Engineer: A tyrosine sits on a strand of our target, the ribonuclease P/MRP subunit POP5 from Dothideomycetes, with a proline-rich loop and several helices completing the site. The binder is a 72-residue minibinder.

Target sequence: MVRLKHRYLLVNILYPSNGSVLVHAQDEEVNNFLRIHAPSPPKFDERSLVMLIRNSVSEMFGDYGVGKVSGSLKVVYFSAATSSAIIRVSREHVRLVWAALTFVTHLPKAFGTPCVIHVVRNSGTIRLAESEAIKRARDLVRRARASNQRDGLEQVLKNAVQAEERESATMSVDEELTSGDE

Starting binder: HLDYIAISGNGYNIYLIPKSQADELVRELEKDGYTVYVEKPPEGMEDYSAIQAIDKNGNPLYLDEYLKRKEQ

The predicted pose of the binder on its target:
């Protein structure tokens, strides 16, 4: 089988519309990143993604297109936590699948969520696709951890400001007793 | 003490829980009426379990609040 070759598409499923939370200026880049790279909903899995792709191929290219890709199309990796997947398809038909991925605007009807599927990397080996997936997963988790720690710090600072305001109000009462030089 | 990472958005929360602590957490959540989904961890993070839970009313798990209630 020397000439039967596959391509491996590493993809991120992005959810731009769920990021309606206001972003602080100093954390704008991290908040936008985490907002867009939100986790995928429960019950959305590899099978759901395969069907989503097949339906998109059918819509764009008809039953003929589905027939072309069906023999080689497989989701070989999916993580709901990072909304990342690795999609295998024959080299001959990778362009059909790539176009179909770009055409997707929503998760399946049961979920209904608007989404964008971004092809991050087109690799000749699963090893290269997995290496990139690992790098990206580590980065996303690092940002999520930092965001969680920052939210905790913001609450501590907010509590300290409220305590200072109460102290200032108390000291203002004491200052009324200092009459002028009359 | 439970060291976890929360990944949130789109109305869902996924918690990366150290694998050594995940089974006990899942059992406690199920006992308290949650439907728990144990999902594949991100590539390269096999020391964790990816956990998503939904209560009987369809609300996602807020793990920090849950843990505070268990401490009483």
């Amino acid at each position: 089988m020397v000439r039967l070759k596959h391509r491996y598409l590493l993809v991120n499923i992005l959810y731009p519309s769920n990021g309606s939370v206001l972003v602080h200026a100093q954390d704008e880049e991290v908040n936008n990143f985490l907002r867009i790279h939100a986790p995928s909903p429960p019950k959305f899995d590899e099978r759901s993604l395969v069907m989503l792709i097949r339906n998109s191929v059918s819509e764009m290219f008809g039953d003929y297109g589905v027939g072309k890709v069906s023999g080689s199309l497989k989701v070989v990796y999916f993580s709901a936590a990072t909304s990342s997947a690795i999609i295998r398809v024959s080299r001959e038909h990778v362009r059909l699948v790539w176009a179909a991925l770009t055409f997707v605007t929503h998760l399946p009807k049961a979920f209904g969520t608007p989404c964008v599927i971004h092809v991050v990397r087109n690799s000749g080996t699963i090893r290269l696709a997995e290496s990139e997936a690992i790098k990206r997963a580590r980065d996303l988790v690092r940002r999520a951890r930092a965001s969680n720690q920052r939210d905790g710090l913001e609450q501590v600072l907010k509590n300290a400001v409220q305590a200072e305001e109460r102290e200032s109000a108390t000291m203002s009462v004491d200052e009324e007793l200092t009459s002028g030089d009359e | 003490h439970l060291d976890y990472i929360a990944i949130s958005g789109n109305g869902y929360n996924i918690y990366l829980i150290p694998k050594s602590q995940a089974d006990e957490l899942v059992r406690e959540l199920e006992k308290d009426g949650y439907t728990v989904y144990v999902e594949k961890p991100p590539e390269g993070m096999e020391d964790y379990s990816a956990i998503q839970a939904i209560d009987k009313n369809g609300n996602p798990l807020y793990l920090d609040e849950y843990l505070k209630r268990k401490e009483q």

Analyst: That tyrosine is the target's Y77, and the loop includes its P39, P41 and P42. All structures and binding effects here are computed, and none is measured.

Engineer: What do I5L, I14V and L16Q do to the starting binder?

Analyst: Predicted binding is reduced. These strand positions cover nonpolar target surface. Binder residue 5 trades the target's V141 for N148, the shorter V14 loses A80, and polar Q16 leaves V141. The pose also shifts. Poorer hydrophobic coverage is a plausible cause, though no single mutation can be blamed.

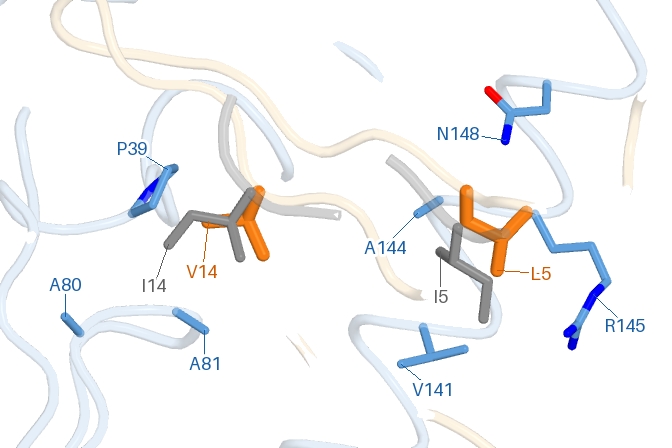
I5L and I14V near target P39, A80, A81, V141 and R145, with old side chains gray, new ones orange and target residues blue. The close-ups each come from a single predicted structure, whose polar contacts are dashed; the description keeps to bonds found in a majority of the models.

Engineer: How about K40I with I54M?

Analyst: Predicted binding is essentially unchanged. Binder loop residue 40 leaves the target's Y77 and only grazes F78 and S79, while M54, on a strand, reaches target P42. Binder D3 loses its salt bridge to R145. Gains and losses may cancel.

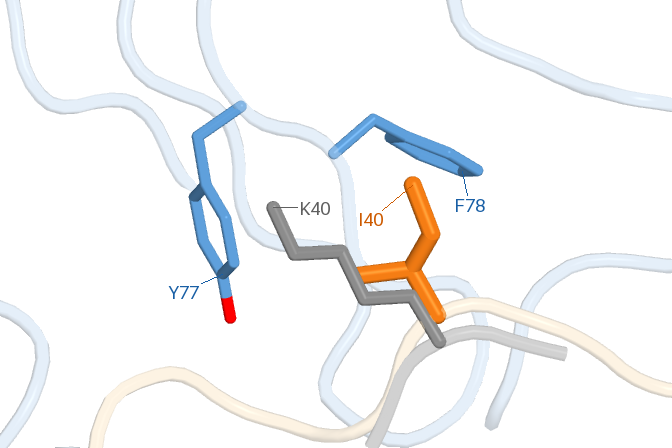
K40I beside target Y77 and F78.

Engineer: And A6N, K40R and P42A together?

Analyst: Predicted binding is sharply reduced. The variant cannot be placed reliably, so its contacts are unknown. Beforehand, binder A6 only skims the target, K40 rests against Y77, and the binder's loop proline P42 sits against target A81 and T82.

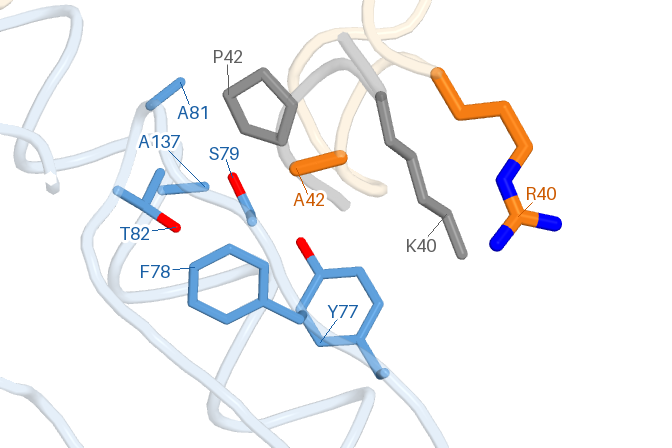
P42A and K40R near target Y77, A81 and T82.

Engineer: What about the binder's P42D alone?

Analyst: That leaves predicted binding greatly reduced, again without a trustworthy pose. Proline probably both stiffens the loop and offers a nonpolar ring to target A81 and T82. Aspartate does neither, and the earlier alanine would also lose the stiffness.

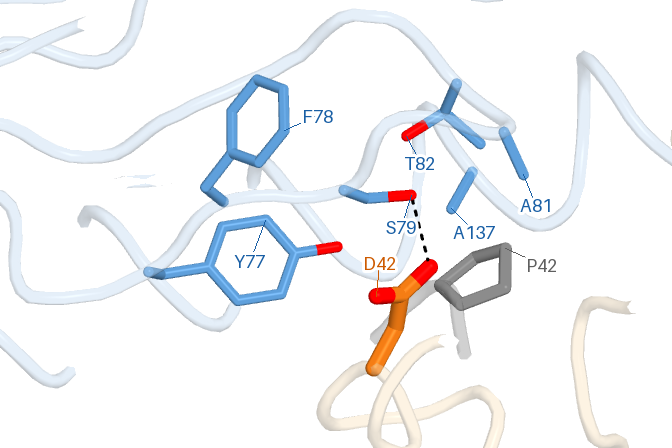
P42D near target A81 and T82.

Engineer: What happens with S8Y and N59K?

Analyst: Predicted binding is improved. On the binder's first strand, S8 hardly reaches the target, whereas Y8 lies against helix residues E154 and L157 and hydrogen-bonds to E154. Loop residue 59 has no lasting contact either way, so tyrosine is the likelier contributor, although it is not isolated. Both mutations carry forward into the best design so far.

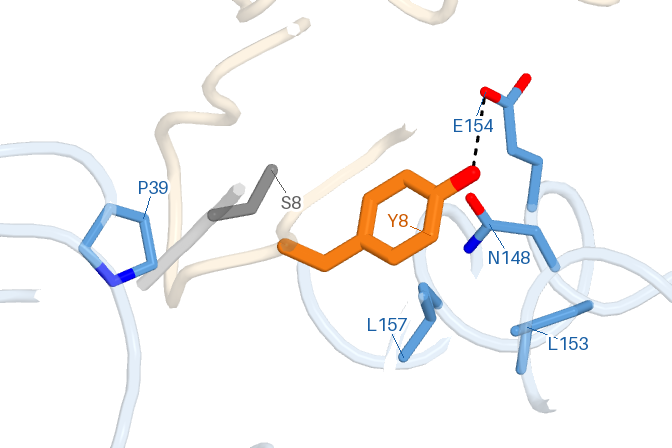
S8Y near target L153, E154 and L157.

Engineer: On that design, what do Y8A, Y12L and K59M give?

Analyst: They give strongly reduced predicted binding and no dependable pose. Y8's ring is gone, as is that of the binder's strand residue Y12, which lines the target loop from P39 to P42 and hydrogen-bonds to P39's backbone. Losing these aromatics may matter more than replacing K59, which has no steady partner.

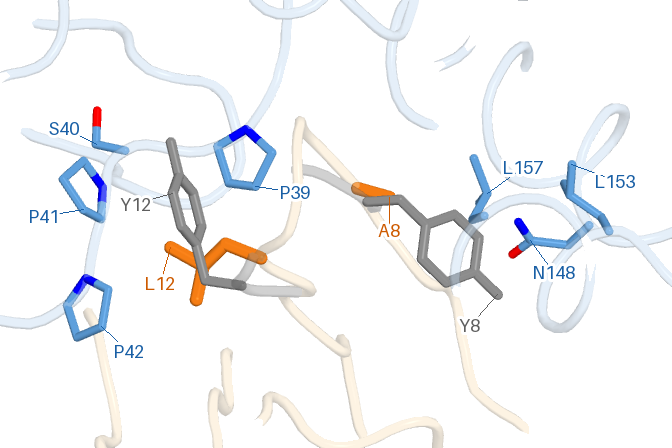
Y8A and Y12L, laid onto the earlier design's pose, near target P39, P41, P42 and L157.

Engineer: And the binder mutations Y15R, P41R and Y62H?

Analyst: Predicted binding is heavily reduced, and the placement becomes uncertain. In the best design so far, binder Y15 hydrogen-bonds to target E154, Y62 leans on E154 and K158, and binder P41 just brushes Y77 and S79. Lost helix contacts or a loosened loop could be responsible.

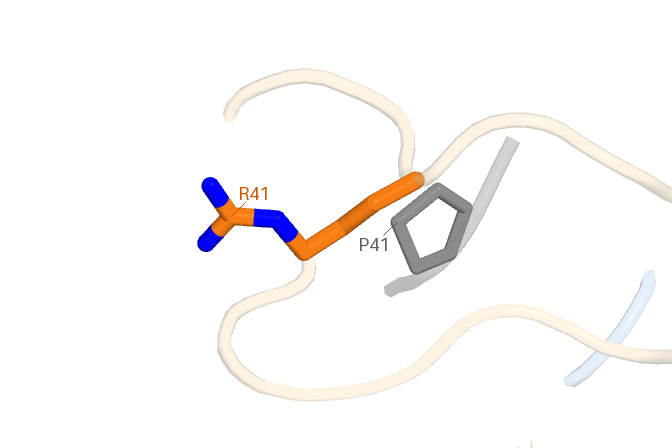
P41R laid onto the earlier design's pose, with no target residue close enough to draw.

Engineer: What does E43L do?

Analyst: It improves predicted binding. The binder's loop residue E43 touches target Y77 and I134 but brings a negative charge close to E130. Leucine keeps those contacts and the backbone hydrogen bond to Y77, and settles against E130 too. It likely removes repulsion while suiting its nonpolar neighbours. L43 joins the best design so far.

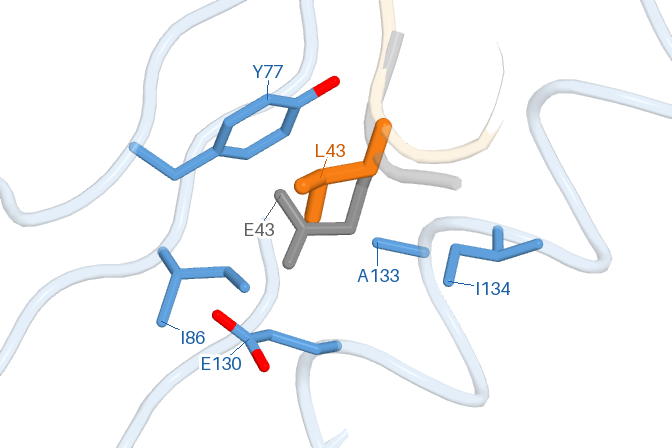
E43L among target Y77, E130 and I134.

Engineer: How do I5W, Y8K and L43I fare?

Analyst: Predicted binding is reduced by a wide margin. Binder W5 keeps target V141 and R145 but loses A144, and D3's salt bridge to R145 goes. K8 pairs with target D151, replacing a tyrosine that makes only light contacts in the current model. I43 keeps leucine's partners and adds A133. These contacts do not explain so large a drop.

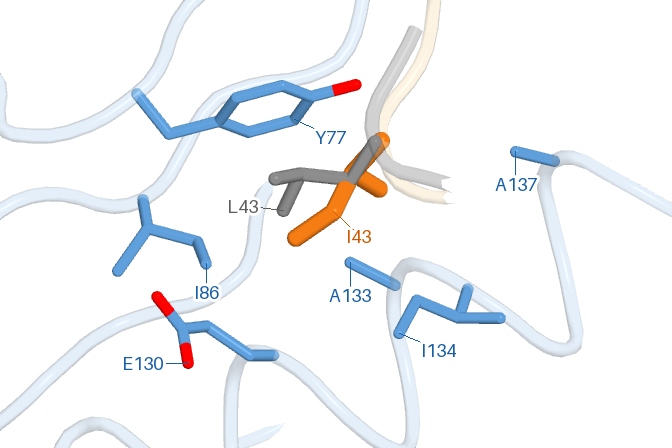
L43I among target Y77, E130, A133 and I134.

Engineer: And I54L by itself?

Analyst: Predicted binding stays about the same. Binder I54 only grazes target P42, and leucine has no steady contact. Together with the methionine variant, this suggests a peripheral position that tolerates different hydrophobic shapes.

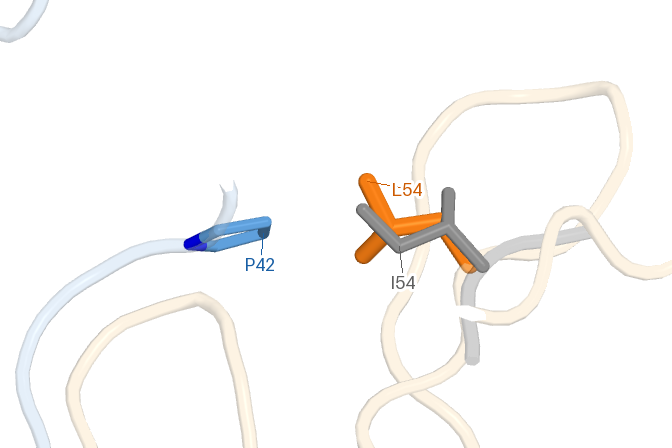
I54L near target P42.

Engineer: What comes of I7P?

Analyst: A large reduction in predicted binding. Binder I7 nestles against target P39 and A81, and proline loses both. Binder K40's salt bridge to E46 and Q52's hydrogen bond to the S40 backbone also disappear. Proline lacks a backbone NH, so it may distort the strand as well.

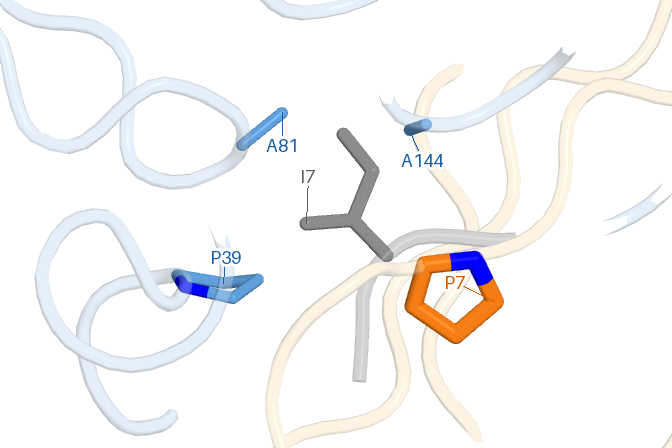
I7P near target P39 and A81.

Engineer: What about L43D?

Analyst: Predicted binding is reduced. Binder D43 retains the backbone bond and the contacts with target Y77 and I134, but puts a negative charge back beside E130. Although Y8 regains its hydrogen bond to E154, K40 loses its bridge to E46. Both acids fare worse than leucine here, which supports the repulsion reading.

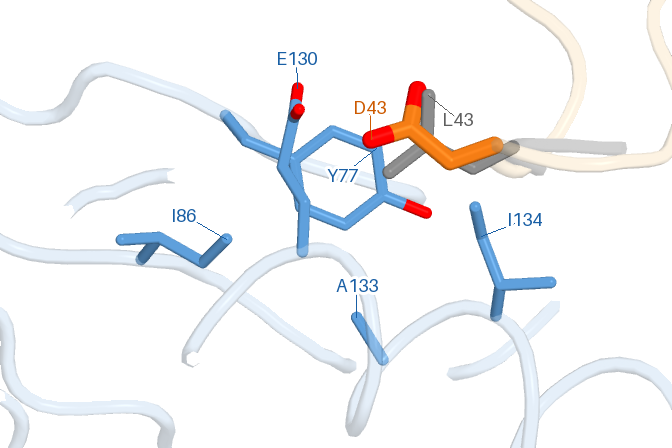
L43D among target Y77, E130 and I134.

Engineer: How does the binder take A6L, Y37W and D64N?

Analyst: Predicted binding is improved. Binder L6 keeps a backbone hydrogen bond to target N148, and W37, on a strand, covers target P42 and K43 as tyrosine does. Helix residue 64 exchanges contact with L153 for a backbone hydrogen bond to E154, and shedding its charge may help beside that acid. Binder I7 gains target F33 while losing P39, and Y8 gains V30 and F33. Credit cannot be divided, and all three mutations enter the best design so far.

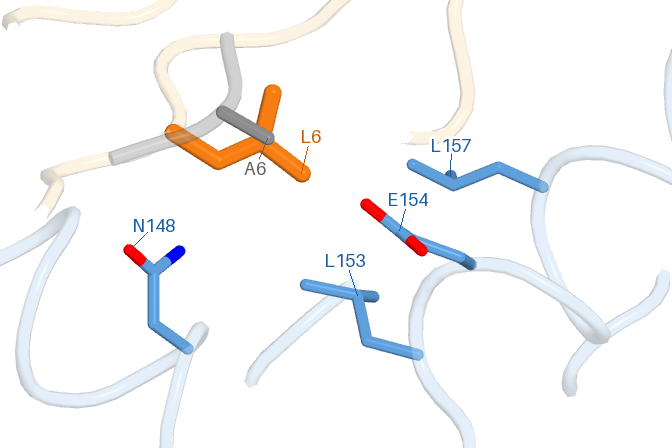
A6L near target N148, L153, E154 and L157.

Engineer: Then what about W37Y, K40H and L63N?

Analyst: With those, predicted binding is markedly reduced. Binder Y37 keeps the same partners, but H40 loses target Y77 and the E46 salt bridge, fitting histidine's shorter, mostly neutral side chain. Binder N63 loses the backbone bond that L63 makes to E154. The pose moves and I7 and Y8 leave F33, so the cause may be distributed.

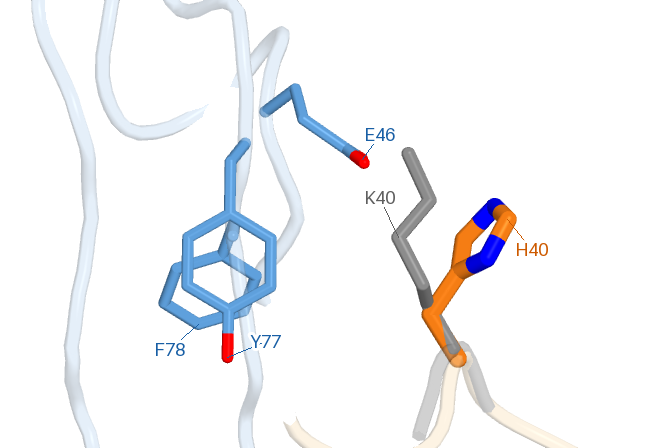
K40H near target E46, Y77 and F78.

Engineer: What does the binder's Y15T do alone?

Analyst: It reduces predicted binding. Binder Y15 now only skims target E154, and threonine makes no lasting contact. However, I7 and Y8 lose target F33, and Y8 loses V30. The ring may help position the neighbouring strand.

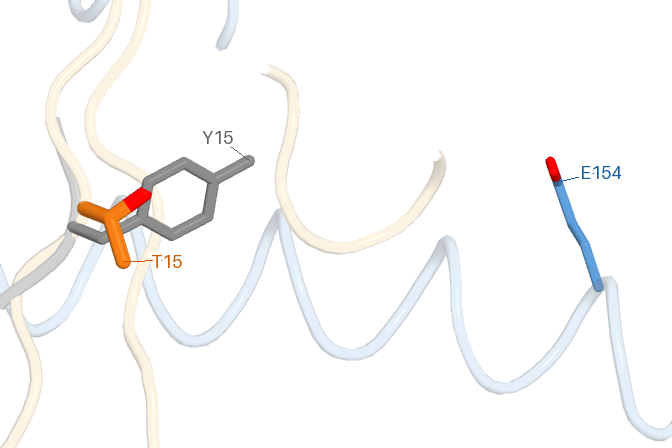
Y15T near target E154.

Engineer: And E39D with L43I?

Analyst: Predicted binding is reduced here. Binder strand residue 39 goes from brushing target P42 and A80 to brushing only A80, while I43 again adds A133. Elsewhere, I7 and Y8 lose F33, and binder N10 loses its hydrogen bond to S17. Isoleucine at 43 never appears alone, so its own effect is unclear.

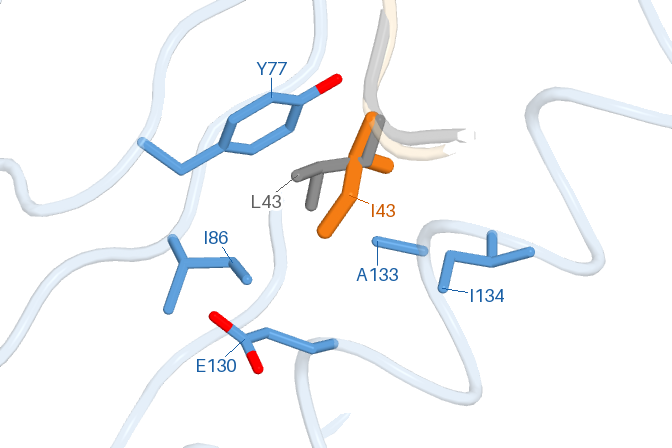
L43I among target Y77, E130, A133 and I134.

Engineer: What about L16V and M45L?

Analyst: Predicted binding is steeply reduced. Binder V16 loses leucine's light contact with target A81 and V141, while loop residue 45 still meets V141. I7 and Y8 lose F33, and Y8 loses V30. The local changes are too small to explain this, though altered packing within the binder might.

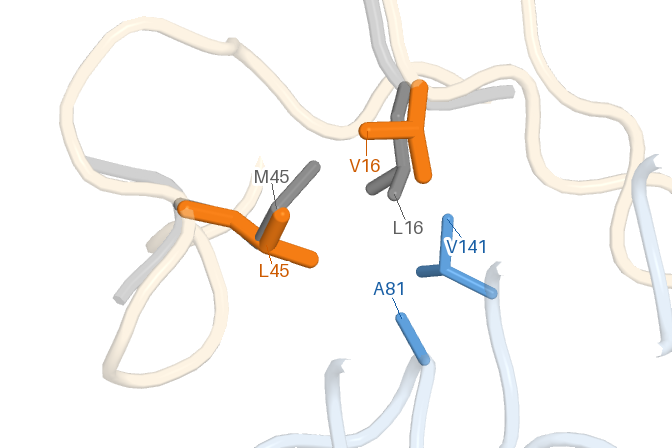
M45L and L16V near target A81 and V141.

Engineer: Which design comes out best overall?

Analyst: The one carrying A6L, S8Y, Y37W, E43L, N59K and D64N. Its predicted binding is greatly improved over the start, with a confidently modelled interface.

Final binder: HLDYILIYGNGYNIYLIPKSQADELVRELEKDGYTVWVEKPPLGMEDYSAIQAIDKNGKPLYLNEYLKRKEQ

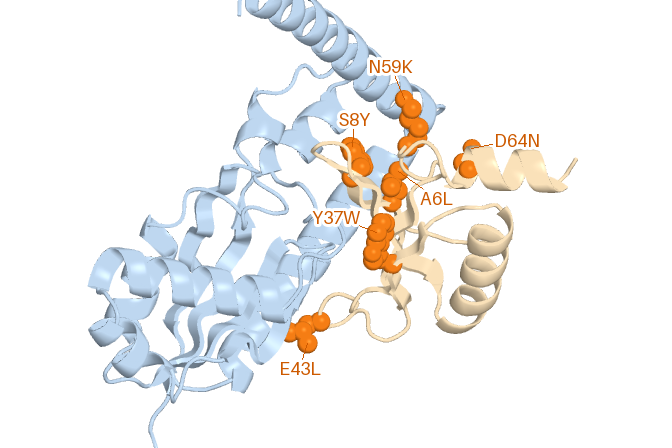
The whole final complex, with the target pale blue, the binder pale orange and side chains that differ from the start as orange spheres.

Engineer: So what does this target want from a binder?

Analyst: The predictions favor broad hydrophobic coverage. That means aliphatic side chains at binder positions 5, 7, 14 and 45 against target F33, P39, A81 and V141, and aromatics at 12 and 37 along the proline-rich loop. Binder Y8 fits among target V30, F33, L34, L153 and L157 and hydrogen-bonds to S147. The clearest single-mutation evidence supports proline at binder position 42, leucine at 43 beside target Y77 and I134, isoleucine at 7 and tyrosine at 15.

Polar contacts complete the modelled interface: binder K40, K59 and E65 pair with target E46, E165 and K158, respectively, and the binder backbone at 63 to 65 bonds to E154. The predictions favor avoiding acids at binder positions 42 and 43, proline at 7, and changes that pull I7 and Y8 away from the target's F33.